# Nanobody side chains on the surface of Peptidase M15

The target is Peptidase M15 from Vibrionaceae, and the binder is a nanobody.

Target sequence: MPIEGKYFKAHELACKCCGKHGVTQDLVNRLDLLRELWGKPIVLSSAYRCRNHPEERHKDTVGRHVQGIAVDIKYTGGELIELIALAKSLGFKGFGIAKTFLHIDLRKQDRYSVWFYN

Starting nanobody sequence: QVQLVESGGGLVQPGGSLRLSCAASGFTISEYINYWVRQAPGKGPEWLSHMLPDGITKKYTDSVKGRFTISRDNAKNTLYLQMNSLKPDDTAVYYCVAIEVRDTLKQYWGQGTQVTVSS

In silico complex, binder last:
């Protein structure tokens, strides 16, 4: 049985290139809580990525999407800062900011990582 | 030993006010998501309000918004619920809940404190 949550079904969490499942239960549990605290729908543009995914297959290291601990969340405008605050409070440590989505991940580290997609 | 202890409940007339306290021990309450939950007789639990670890991000259910205020004193390791303009429908047992986010999402519940709003 593929891992899914109250608010995030298996097809939403699967790799968009091949349909394989790979998210951790801890990620899904924290995403459900994020959705509860957010109070409105959260739309994922990406979750699990297999090693053959176009964005992953050329990387020298295993990305957080391949590890099953990352999602990309669609956002508009000022939603960004509130989503970051909620995700930070839920133990997410990696934050990648793009114009139309926010990457969050559960990397194990004491400090926060923040970067921008260009 | 992790513990949450509510206090400040009691009997109050409609329109009155009460302040509930939730003293935490064995852990630092500001590292957790803090909630107030109530359960009226014959009803399911109602999650009224939460506060994030930052102490700034707060939310309230519609039934208490504008009347209840969640707050926290980190130096005293204590969560509060200020309840104003109380109604008979606010009669319930009120619980303090803390959710651990660092490791396991484990929930810690207090024993509850009774609030009765009656003329």
């Amino acid at each position: 049985m593929p891992i899914e949550g109250k608010y995030f079904k298996a097809h939403e969490l699967a790799c968009k290139c091949c349909g394989k499942h790979g998210v951790t239960q801890d990620l899904v549990n924290r995403l459900d809580l994020l959705r509860e605290l957010w109070g409105k729908p959260i739309v994922l543009s990406s979750a699990y990525r297999c090693r053959n995914h176009p964005e992953e297959r050329h990387k020298d290291t295993v990305g957080r999407h391949v590890q099953g601990i990352a999602v990309d969340i669609k956002y508009t405008g000022g939603e960004l800062i509130e989503l970051i605050a909620l995700a930070k409070s839920l133990g997410f440590k990696g934050f990648g900011i793009a114009k139309t989505f926010l990457h969050i991940d559960l990397r194990k580290q004491d400090r926060y990582s923040v970067w921008f997609y260009n | 030993q992790v513990q949450l202890v509510e206090s400040g409940g009691g009997l109050v007339q409609p329109g009155g006010s009460l302040r509930l306290s939730c003293a935490a021990s064995g852990f630092t309450i500001s590292e957790y998501i803090n909630y107030w939950v109530r359960q009226a007789p014959g009803k399911g639990p109602e999650w009224l309000s939460h506060m994030l670890p930052d102490g700034i991000t707060k939310k309230y259910t519609d039934s208490v918004k504008g009347r209840f205020t969640i707050s926290r004193d980190n130096a005293k390791n204590t969560l509060y619920l200020q309840m104003n303009s109380l109604k008979p429908d606010d009669t319930a047992v009120y619980y303090c809940v803390a959710i651990e986010v660092r490791d396991t999402l484990k929930q810690y519940w207090g024993q509850g404190t009774q609030v009765t709003v009656s003329s």

Every structure and every verdict on binding below is computed, with the verdicts resting on how the interfaces of predicted structures score, and nothing here has been measured.

## The second loop, CDR2

L52 and P53 sit side by side in CDR2, the second of the nanobody's three binding loops. In the parent, L52 packs against the target's S89, while P53 only grazes that same serine. The substitutions put a small polar side chain at 52 and a large aromatic one at 53. If you can, please tell me: with the L52S/P53Y mutant, does the binder become less sticky toward the target?

Result: Yes, it is predicted to be less sticky, and the parent stays as it was. Neither new side chain is placed reliably in the model, so no replacement contacts can be read. A likely reason is that serine is too small and polar to restore leucine's greasy contact, but the two changes come together and the loss can't be assigned to either one.

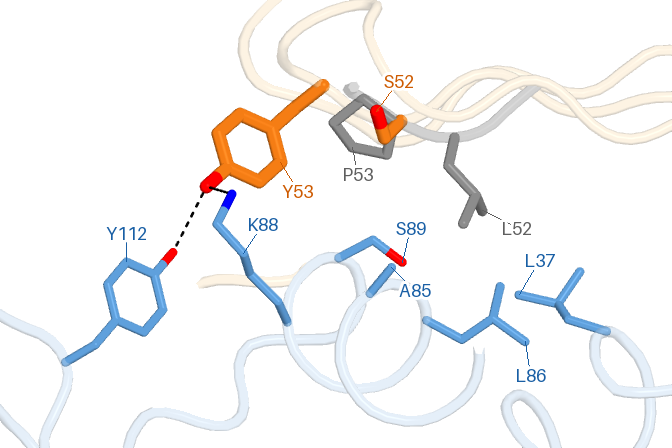
Close-up of L52S/P53Y, with the old side chains in gray, the new ones in orange and the target's residues, including L37, A85, L86 and S89, in blue. Throughout, dashed lines are the polar contacts of just the one model drawn; the description keeps to bonds found in a majority of the models.

T57 lies further along CDR2 and has no lasting contact with the target in the parent. The substitution replaces its small polar side chain with a larger hydrophobic one. What does T57L do to the binder's affinity for the target?

Result: Nothing meaningful; the predicted affinity holds steady, and the parent is kept. L57 brushes the target's A85 without settling against it. Elsewhere in the model, the binder's K59 forms a salt bridge with the target's E82. Neither change shifts the verdict, perhaps because a glancing hydrophobic touch contributes little.

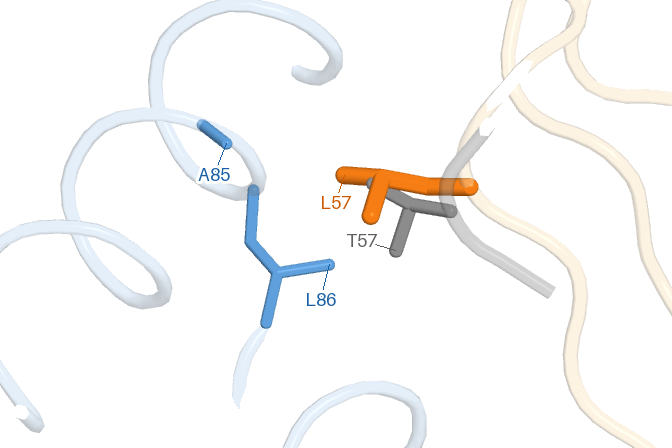
Close-up of T57L beside the target's A85 and L86.

K59, near the end of CDR2, uses its side chain to hydrogen-bond to the backbone of the target's L37 and W38. I99, in CDR3, lightly touches the target's L33. This mutant changes both: the lysine becomes a short hydrophobic residue and the isoleucine becomes an acid. Which direction does binding move with K59V/I99D?

Result: Downward, according to the prediction, so the parent is unchanged. The model gives no trustworthy placement for either new side chain. Valine has no polar group with which to replace lysine's hydrogen bonds, and that may be part of the cost. The aspartate may matter as well, and this mutant can't separate the two.

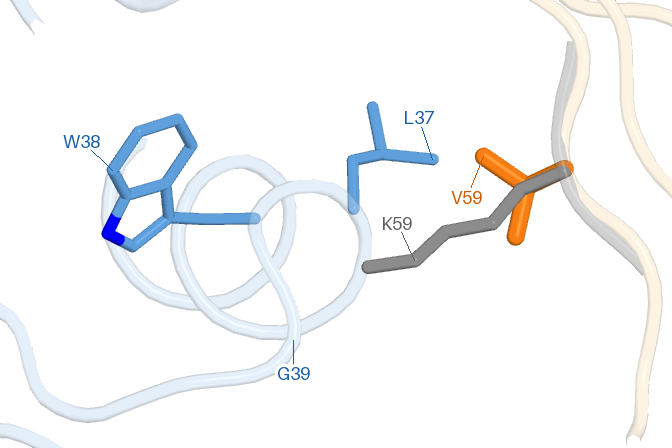
Close-up of K59V, laid onto the earlier design's pose, beside the target's L37, W38 and G39.

## Position 101 in the third loop, CDR3

V101 sits in CDR3. In the parent its backbone hydrogen-bonds to the target's R30, and its side chain packs against the target's L90. The substitution brings in proline, whose side chain loops back onto its own backbone. Report the expected binding outcome of V101P relative to the parent.

Result: Likely impaired relative to the parent, which remains in place. The model no longer shows a dependable arrangement at this position. Proline's ring restricts its backbone, so a plausible explanation is that it disturbs the backbone hydrogen bond to R30.

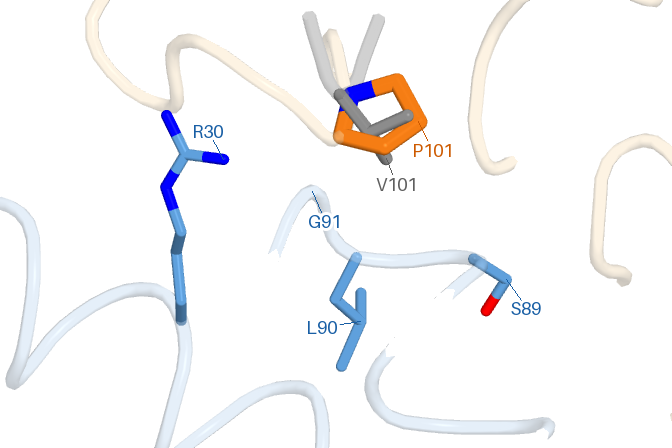
Close-up of V101P beside the target's R30, S89, L90 and G91.

The parent still carries V101, with its backbone hydrogen bond to the target's R30 and its packing on L90. Here the valine gives way to threonine, which has nearly the same size and shape but carries a hydroxyl group. Good or bad for binding: V101T?

Result: Good, as predicted, and V101T is carried forward into a new parent. T101 keeps both of the valine's contacts and adds a side-chain hydrogen bond to the backbone of the target's S89. Contacts also appear elsewhere: the binder's I33 now packs on S89 and L90, and L52 packs on A85. The added hydroxyl probably helps by giving a polar partner to a spot that valine could only fill.

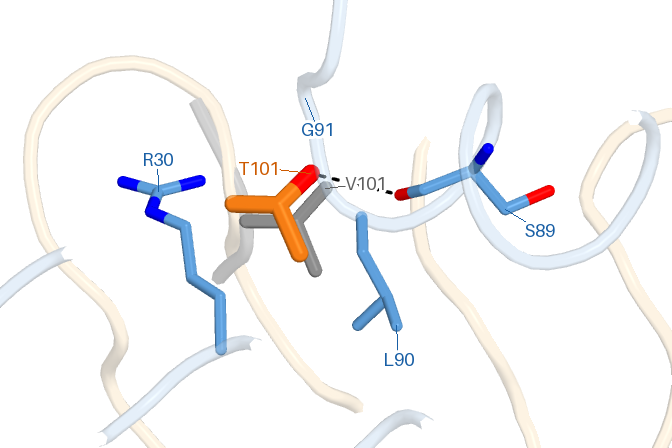
Close-up of V101T beside the target's R30, S89, L90 and G91.

## Lysine 59 and its neighbors in CDR1 and CDR2

In this parent, K59 hydrogen-bonds through its side chain to the backbone of the target's W38 and forms a salt bridge with the target's E82. Glutamine is polar too, but it is shorter and has no charge. How does the K59Q mutant stack up against the parent on binding?

Result: Behind it, by prediction, and the parent stands. The new side chain has no settled position in the model. Glutamine can still hydrogen-bond, so polarity alone seems not to be enough; the missing positive charge, which E82 would attract, is a likely factor.

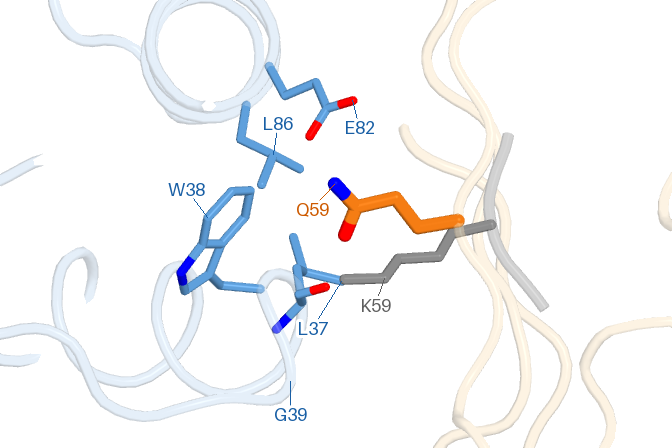
Close-up of K59Q beside the target's L37, W38, E82 and L86.

I33 is in CDR1, the first binding loop, where it packs against the target's L37, S89 and L90. The substitution exchanges isoleucine for leucine, a hydrophobic side chain of the same size that branches at a different point. If you can, please tell me: with the I33L mutant, does the binder become less sticky toward the target?

Result: No, it is predicted to become stickier, and I33L joins the parent. The contacts don't account for this. The binder's L33 is seen packing only on the target's L37, and the binder's I99 loses its packing on the target's own L33. The change in branching may suit the pocket better, but the model doesn't show how.

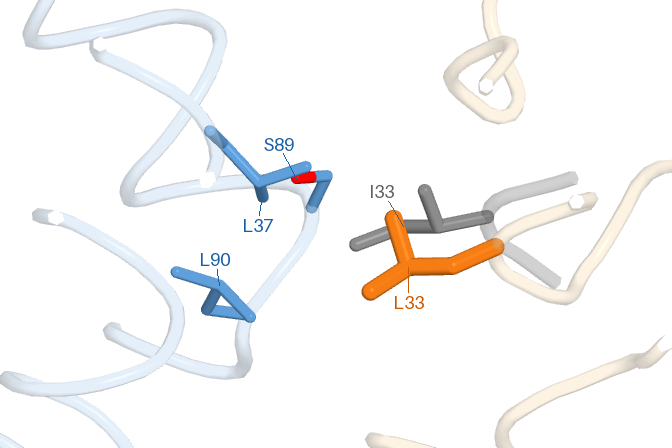
Close-up of I33L beside the target's L37, S89 and L90.

Back in CDR2, K59 in the current parent hydrogen-bonds through its side chain to the backbone of the target's L37 and W38. The substitution puts the largest aromatic side chain in its place. What does K59W do to the binder's affinity for the target?

Result: It lowers the predicted affinity by a wide margin, and the parent is retained. No reliable pose emerges for W59. Tryptophan is bulky, rigid and uncharged, so it probably can't stand in for a slim, flexible, positively charged lysine.

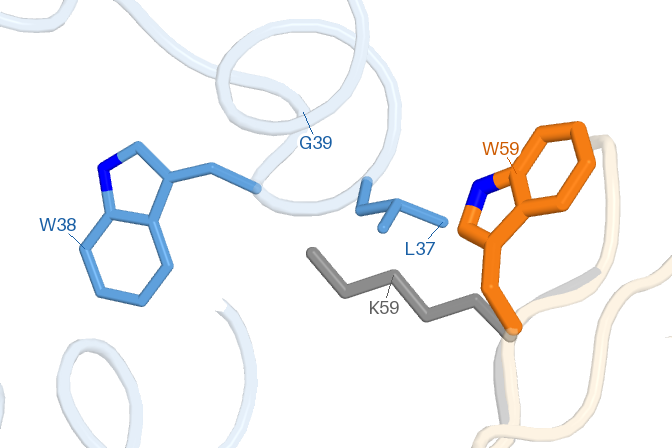
Close-up of K59W, laid onto the earlier design's pose, beside the target's L37, W38 and G39.

L52 has more company in this parent than it had at the outset: it packs against the target's A85, L86 and S89. Phenylalanine is also hydrophobic, but it is larger and carries a flat ring. Which direction does binding move with L52F?

Result: Sharply downward in the prediction, so L52 stays in the parent. F52 isn't placed with any certainty, and its contacts can't be judged. Since the new residue is just as greasy as the old, the difference in size and shape is the likelier problem.

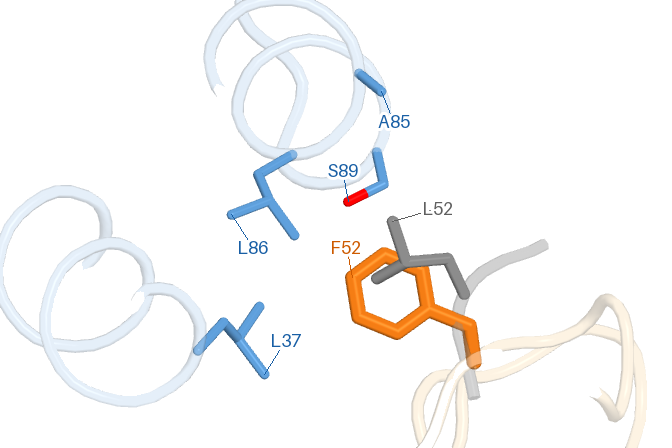
Close-up of L52F beside the target's L37, A85, L86 and S89.

The binder's L33, in CDR1, packs against the target's L37. The substitution to glycine removes the side chain altogether. Report the expected binding outcome of L33G relative to the parent.

Result: Likely impaired relative to the parent, and by a large amount; the parent keeps its leucine. The model can't fix the local arrangement with confidence. Glycine leaves nothing to cover the target's L37, and that lost hydrophobic contact probably explains much of the drop.

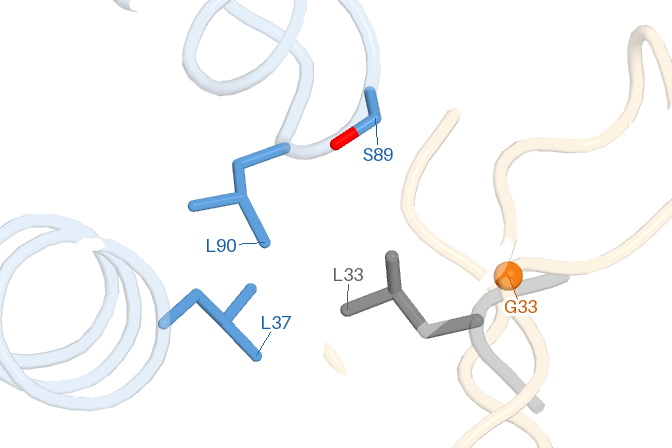
Close-up of L33G beside the target's L37, S89 and L90.

K59 still holds the backbone of the target's L37 and W38 through side-chain hydrogen bonds. Histidine offers polar nitrogens on an aromatic ring, but it is shorter than lysine and mostly uncharged at neutral pH. Good or bad for binding: K59H?

Result: Bad, and severely so in the prediction; the parent doesn't change. H59 has no well-defined place in the model. As with glutamine, the ability to hydrogen-bond doesn't rescue the position, which suggests that lysine's length and charge both deserve attention.

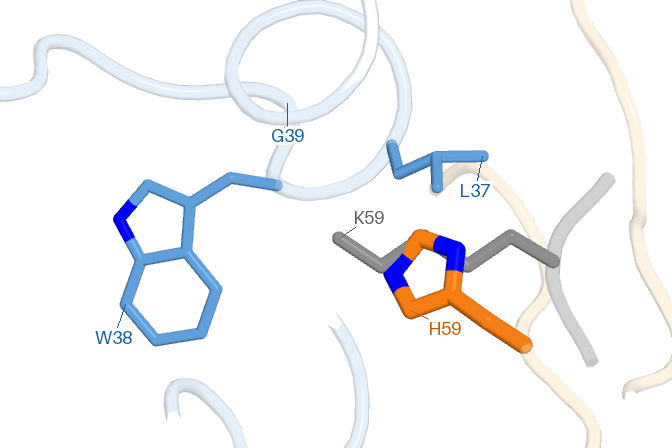
Close-up of K59H beside the target's L37, W38 and G39.

The parent's K59 makes the same pair of side-chain hydrogen bonds to the backbone of the target's L37 and W38. Phenylalanine replaces it here with a purely hydrophobic aromatic ring. How does the K59F mutant stack up against the parent on binding?

Result: Far behind it, as computed, and the parent is left alone. The position of F59 is too uncertain to interpret. Phenylalanine has neither a charge nor a polar group in its side chain, so it likely gives up the hydrogen bonds with nothing to replace them.

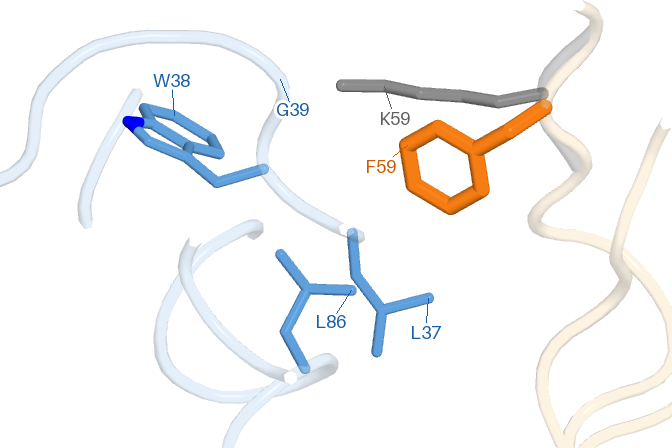
Close-up of K59F, laid onto the earlier design's pose, beside the target's L37, W38, G39 and L86.

## CDR3 against the target's helix

L105 in CDR3 packs against three helix residues of the target: N29, R30 and L33. Serine would make this side chain both smaller and polar. If you can, please tell me: with the L105S mutant, does the binder become less sticky toward the target?

Result: Yes, much less sticky by prediction, and L105 remains in the parent. The model offers no firm position for S105. The likely cause is the loss of hydrophobic bulk, since serine can't cover the same surface.

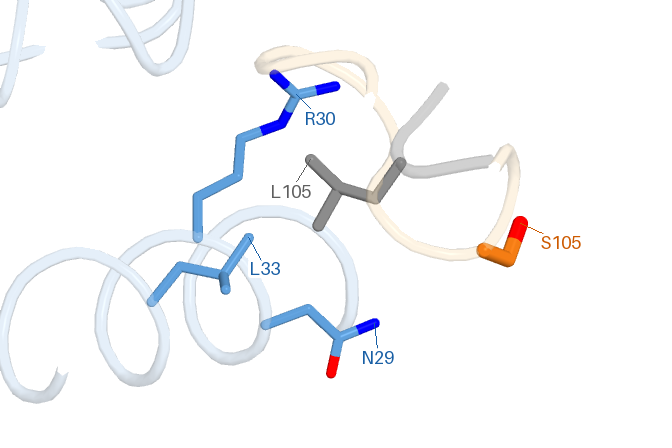
Close-up of L105S, laid onto the earlier design's pose, beside the target's N29, R30 and L33.

T101 now has three links to the target: a backbone hydrogen bond to R30, a side-chain hydrogen bond to the backbone of S89, and packing on L90. Isoleucine is slightly larger and has no hydroxyl. What does T101I do to the binder's affinity for the target?

Result: It lowers the predicted affinity, so threonine stays. This time the new residue is clearly placed. I101 keeps the backbone hydrogen bond to R30 and the packing on L90, but the hydrogen bond to S89 is gone. Isoleucine's side chain can't form one, and this is the most likely reason for the loss.

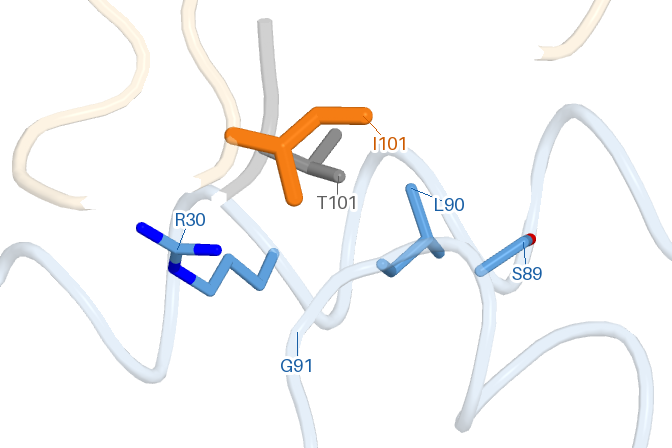
Close-up of T101I beside the target's R30, S89, L90 and G91.

## Changes shared between loops

I29 sits in CDR1 without a lasting contact, and P53 in CDR2 packs on the target's S89. This mutant trims the isoleucine to valine and replaces the proline with glutamine, which is longer and polar. Which direction does binding move with I29V/P53Q?

Result: Upward, in the prediction, and both substitutions enter the new parent. V29 still touches nothing steadily. Q53 keeps the packing on S89 and adds a side-chain hydrogen bond to that residue's backbone. This bond is a reasonable explanation for the gain, although the two changes were never tested apart.

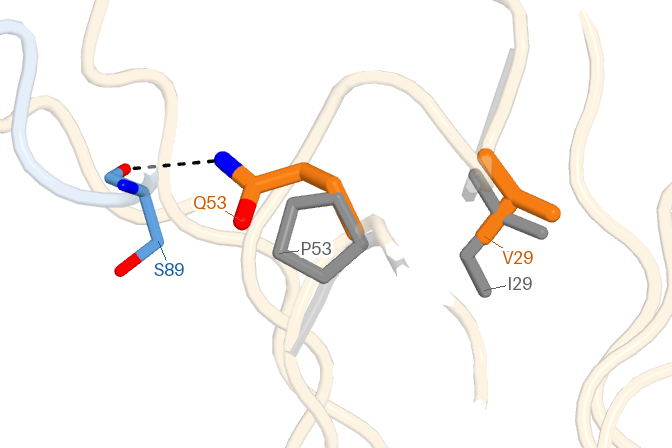
Close-up of I29V/P53Q beside the target's S89.

In this parent, the binder's L33 makes only light contact with the target's L33, L37, S89 and L90. D103, in CDR3, hydrogen-bonds through its backbone to the target's R30. The substitutions enlarge the first side chain to an aromatic ring and remove the charge from the second. Report the expected binding outcome of L33F/D103N relative to the parent.

Result: Likely impaired relative to the parent, which is kept. F33 packs more firmly, against the target's L37, L86 and S89, and N103 retains the backbone hydrogen bond to R30. Q53 also gains a hydrogen bond to S89. However, L52 loses its packing on L86, and T101 loses its hydrogen bond to the backbone of S89. The larger ring may crowd its neighbors, but the pair can't be untangled.

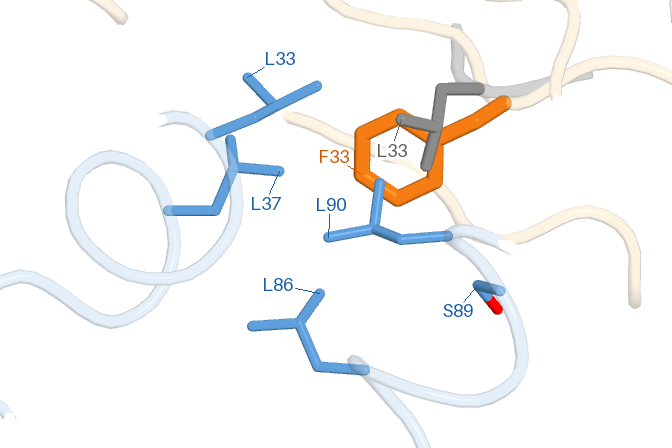
Close-up of L33F beside the target's L33, L37, L86, S89 and L90.

N34 in CDR1 and I99 in CDR3 both lack a steady contact with the target. The mutant replaces the polar asparagine with hydrophobic methionine and shortens the isoleucine to valine. Good or bad for binding: N34M/I99V?

Result: Good, by prediction, and both substitutions are carried into the parent. Neither new residue takes up a steady contact. Q53 gains a hydrogen bond to S89, while L105 loses its packing on the target's L33. Those mixed changes don't explain the improvement. An indirect effect within the nanobody is possible, but it remains a guess.

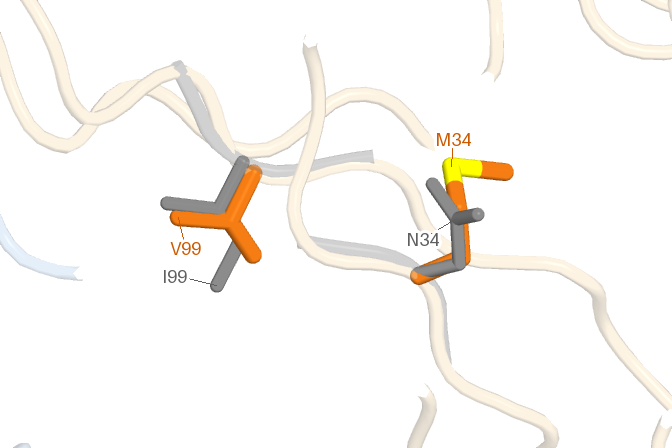
Close-up of N34M/I99V, where no target residue is close enough to be drawn.

## The later part of CDR3

R102 in CDR3 forms a salt bridge with the target's D110. Serine is short and uncharged, so it can't maintain that pairing. How does the R102S mutant stack up against the parent on binding?

Result: Ahead of it, as predicted, and R102S becomes part of the parent. S102 has no steady contact of its own. K59 loses its hydrogen bond to the backbone of L37, and T101 loses the one to the backbone of S89. In exchange, the binder's L33 packs on L90, Y35 on the target's L33, and W47 on L37. The extra hydrophobic packing may outweigh the lost polar links, though the contacts alone don't settle it.

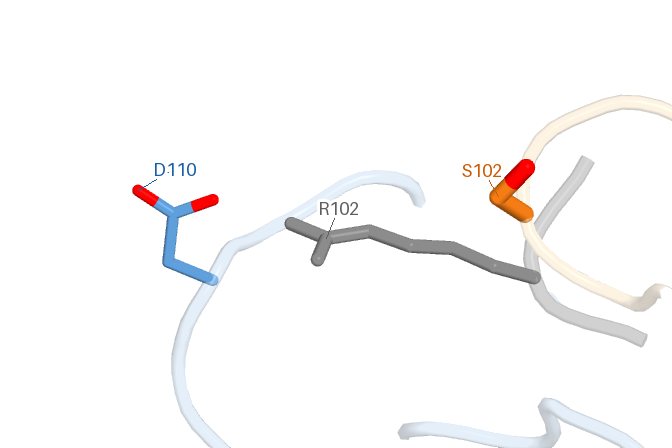
Close-up of R102S beside the target's D110.

Q107, near the end of CDR3, packs against the target's L33. Leucine is similar in size but hydrophobic, which might be thought to suit a leucine partner. If you can, please tell me: with the Q107L mutant, does the binder become less sticky toward the target?

Result: No, it is predicted to be equally sticky, and the parent keeps Q107. L107 touches the target's L33 only lightly. The weaker contact makes no visible difference, so this position probably adds little either way.

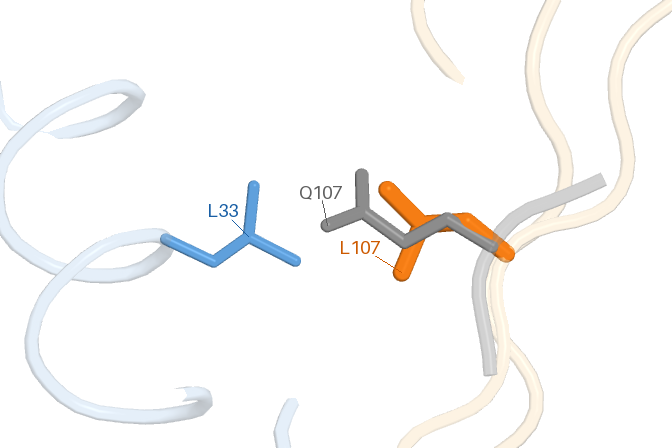
Close-up of Q107L beside the target's L33.

The best design overall is therefore the R102S mutant. It carries I29V, I33L, N34M, P53Q, I99V, V101T and R102S, and its predicted binding is far better than that of the starting nanobody.

Final nanobody sequence: QVQLVESGGGLVQPGGSLRLSCAASGFTVSEYLMYWVRQAPGKGPEWLSHMLQDGITKKYTDSVKGRFTISRDNAKNTLYLQMNSLKPDDTAVYYCVAVETSDTLKQYWGQGTQVTVSS

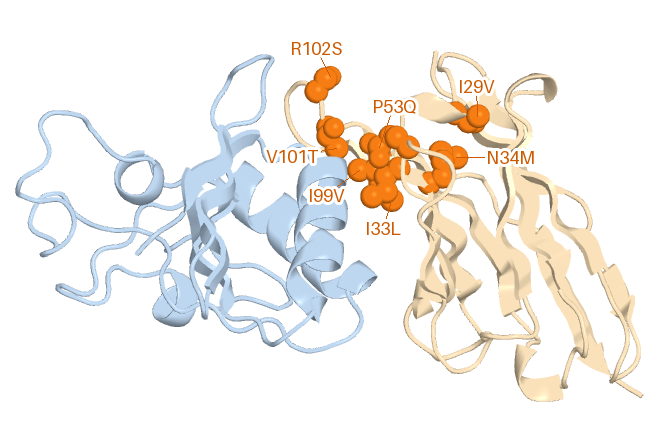
The whole final complex, with the target in pale blue, the binder in pale orange and the side chains that differ from the start shown as orange spheres.

## What this target wants from a binder

The predictions favor a hydrophobic core with a few well-placed polar links. At position 33, leucine is preferred to isoleucine, and removing the side chain is very costly. Phenylalanine also does worse there, though it was tried only alongside D103N. At 52, leucine suits the surface formed by A85, L86 and S89; phenylalanine alone is strongly disfavored, and serine does poorly in a paired change. L105 should stay hydrophobic where it meets N29, R30 and L33. Y35, W47 and H50 add packing on L37 in the final model, but none of them was varied.

Position 59 calls for lysine. Glutamine, histidine, phenylalanine and tryptophan all do worse, as does valine in a paired change, and none combines lysine's length, flexibility and positive charge. At 101, threonine is preferred to both valine and isoleucine, and proline is best avoided. Its side-chain bond to S89 is absent from the final model, so the reason for that preference is less certain than the preference itself. At 53, glutamine can reach S89, with the caution that it arrived together with I29V.

A salt bridge isn't automatically worth keeping: losing the one to D110 accompanies a predicted gain. Some helpful changes, such as N34M/I99V, touch the target hardly at all, so a contact list is a guide to this interface and not a full account of it.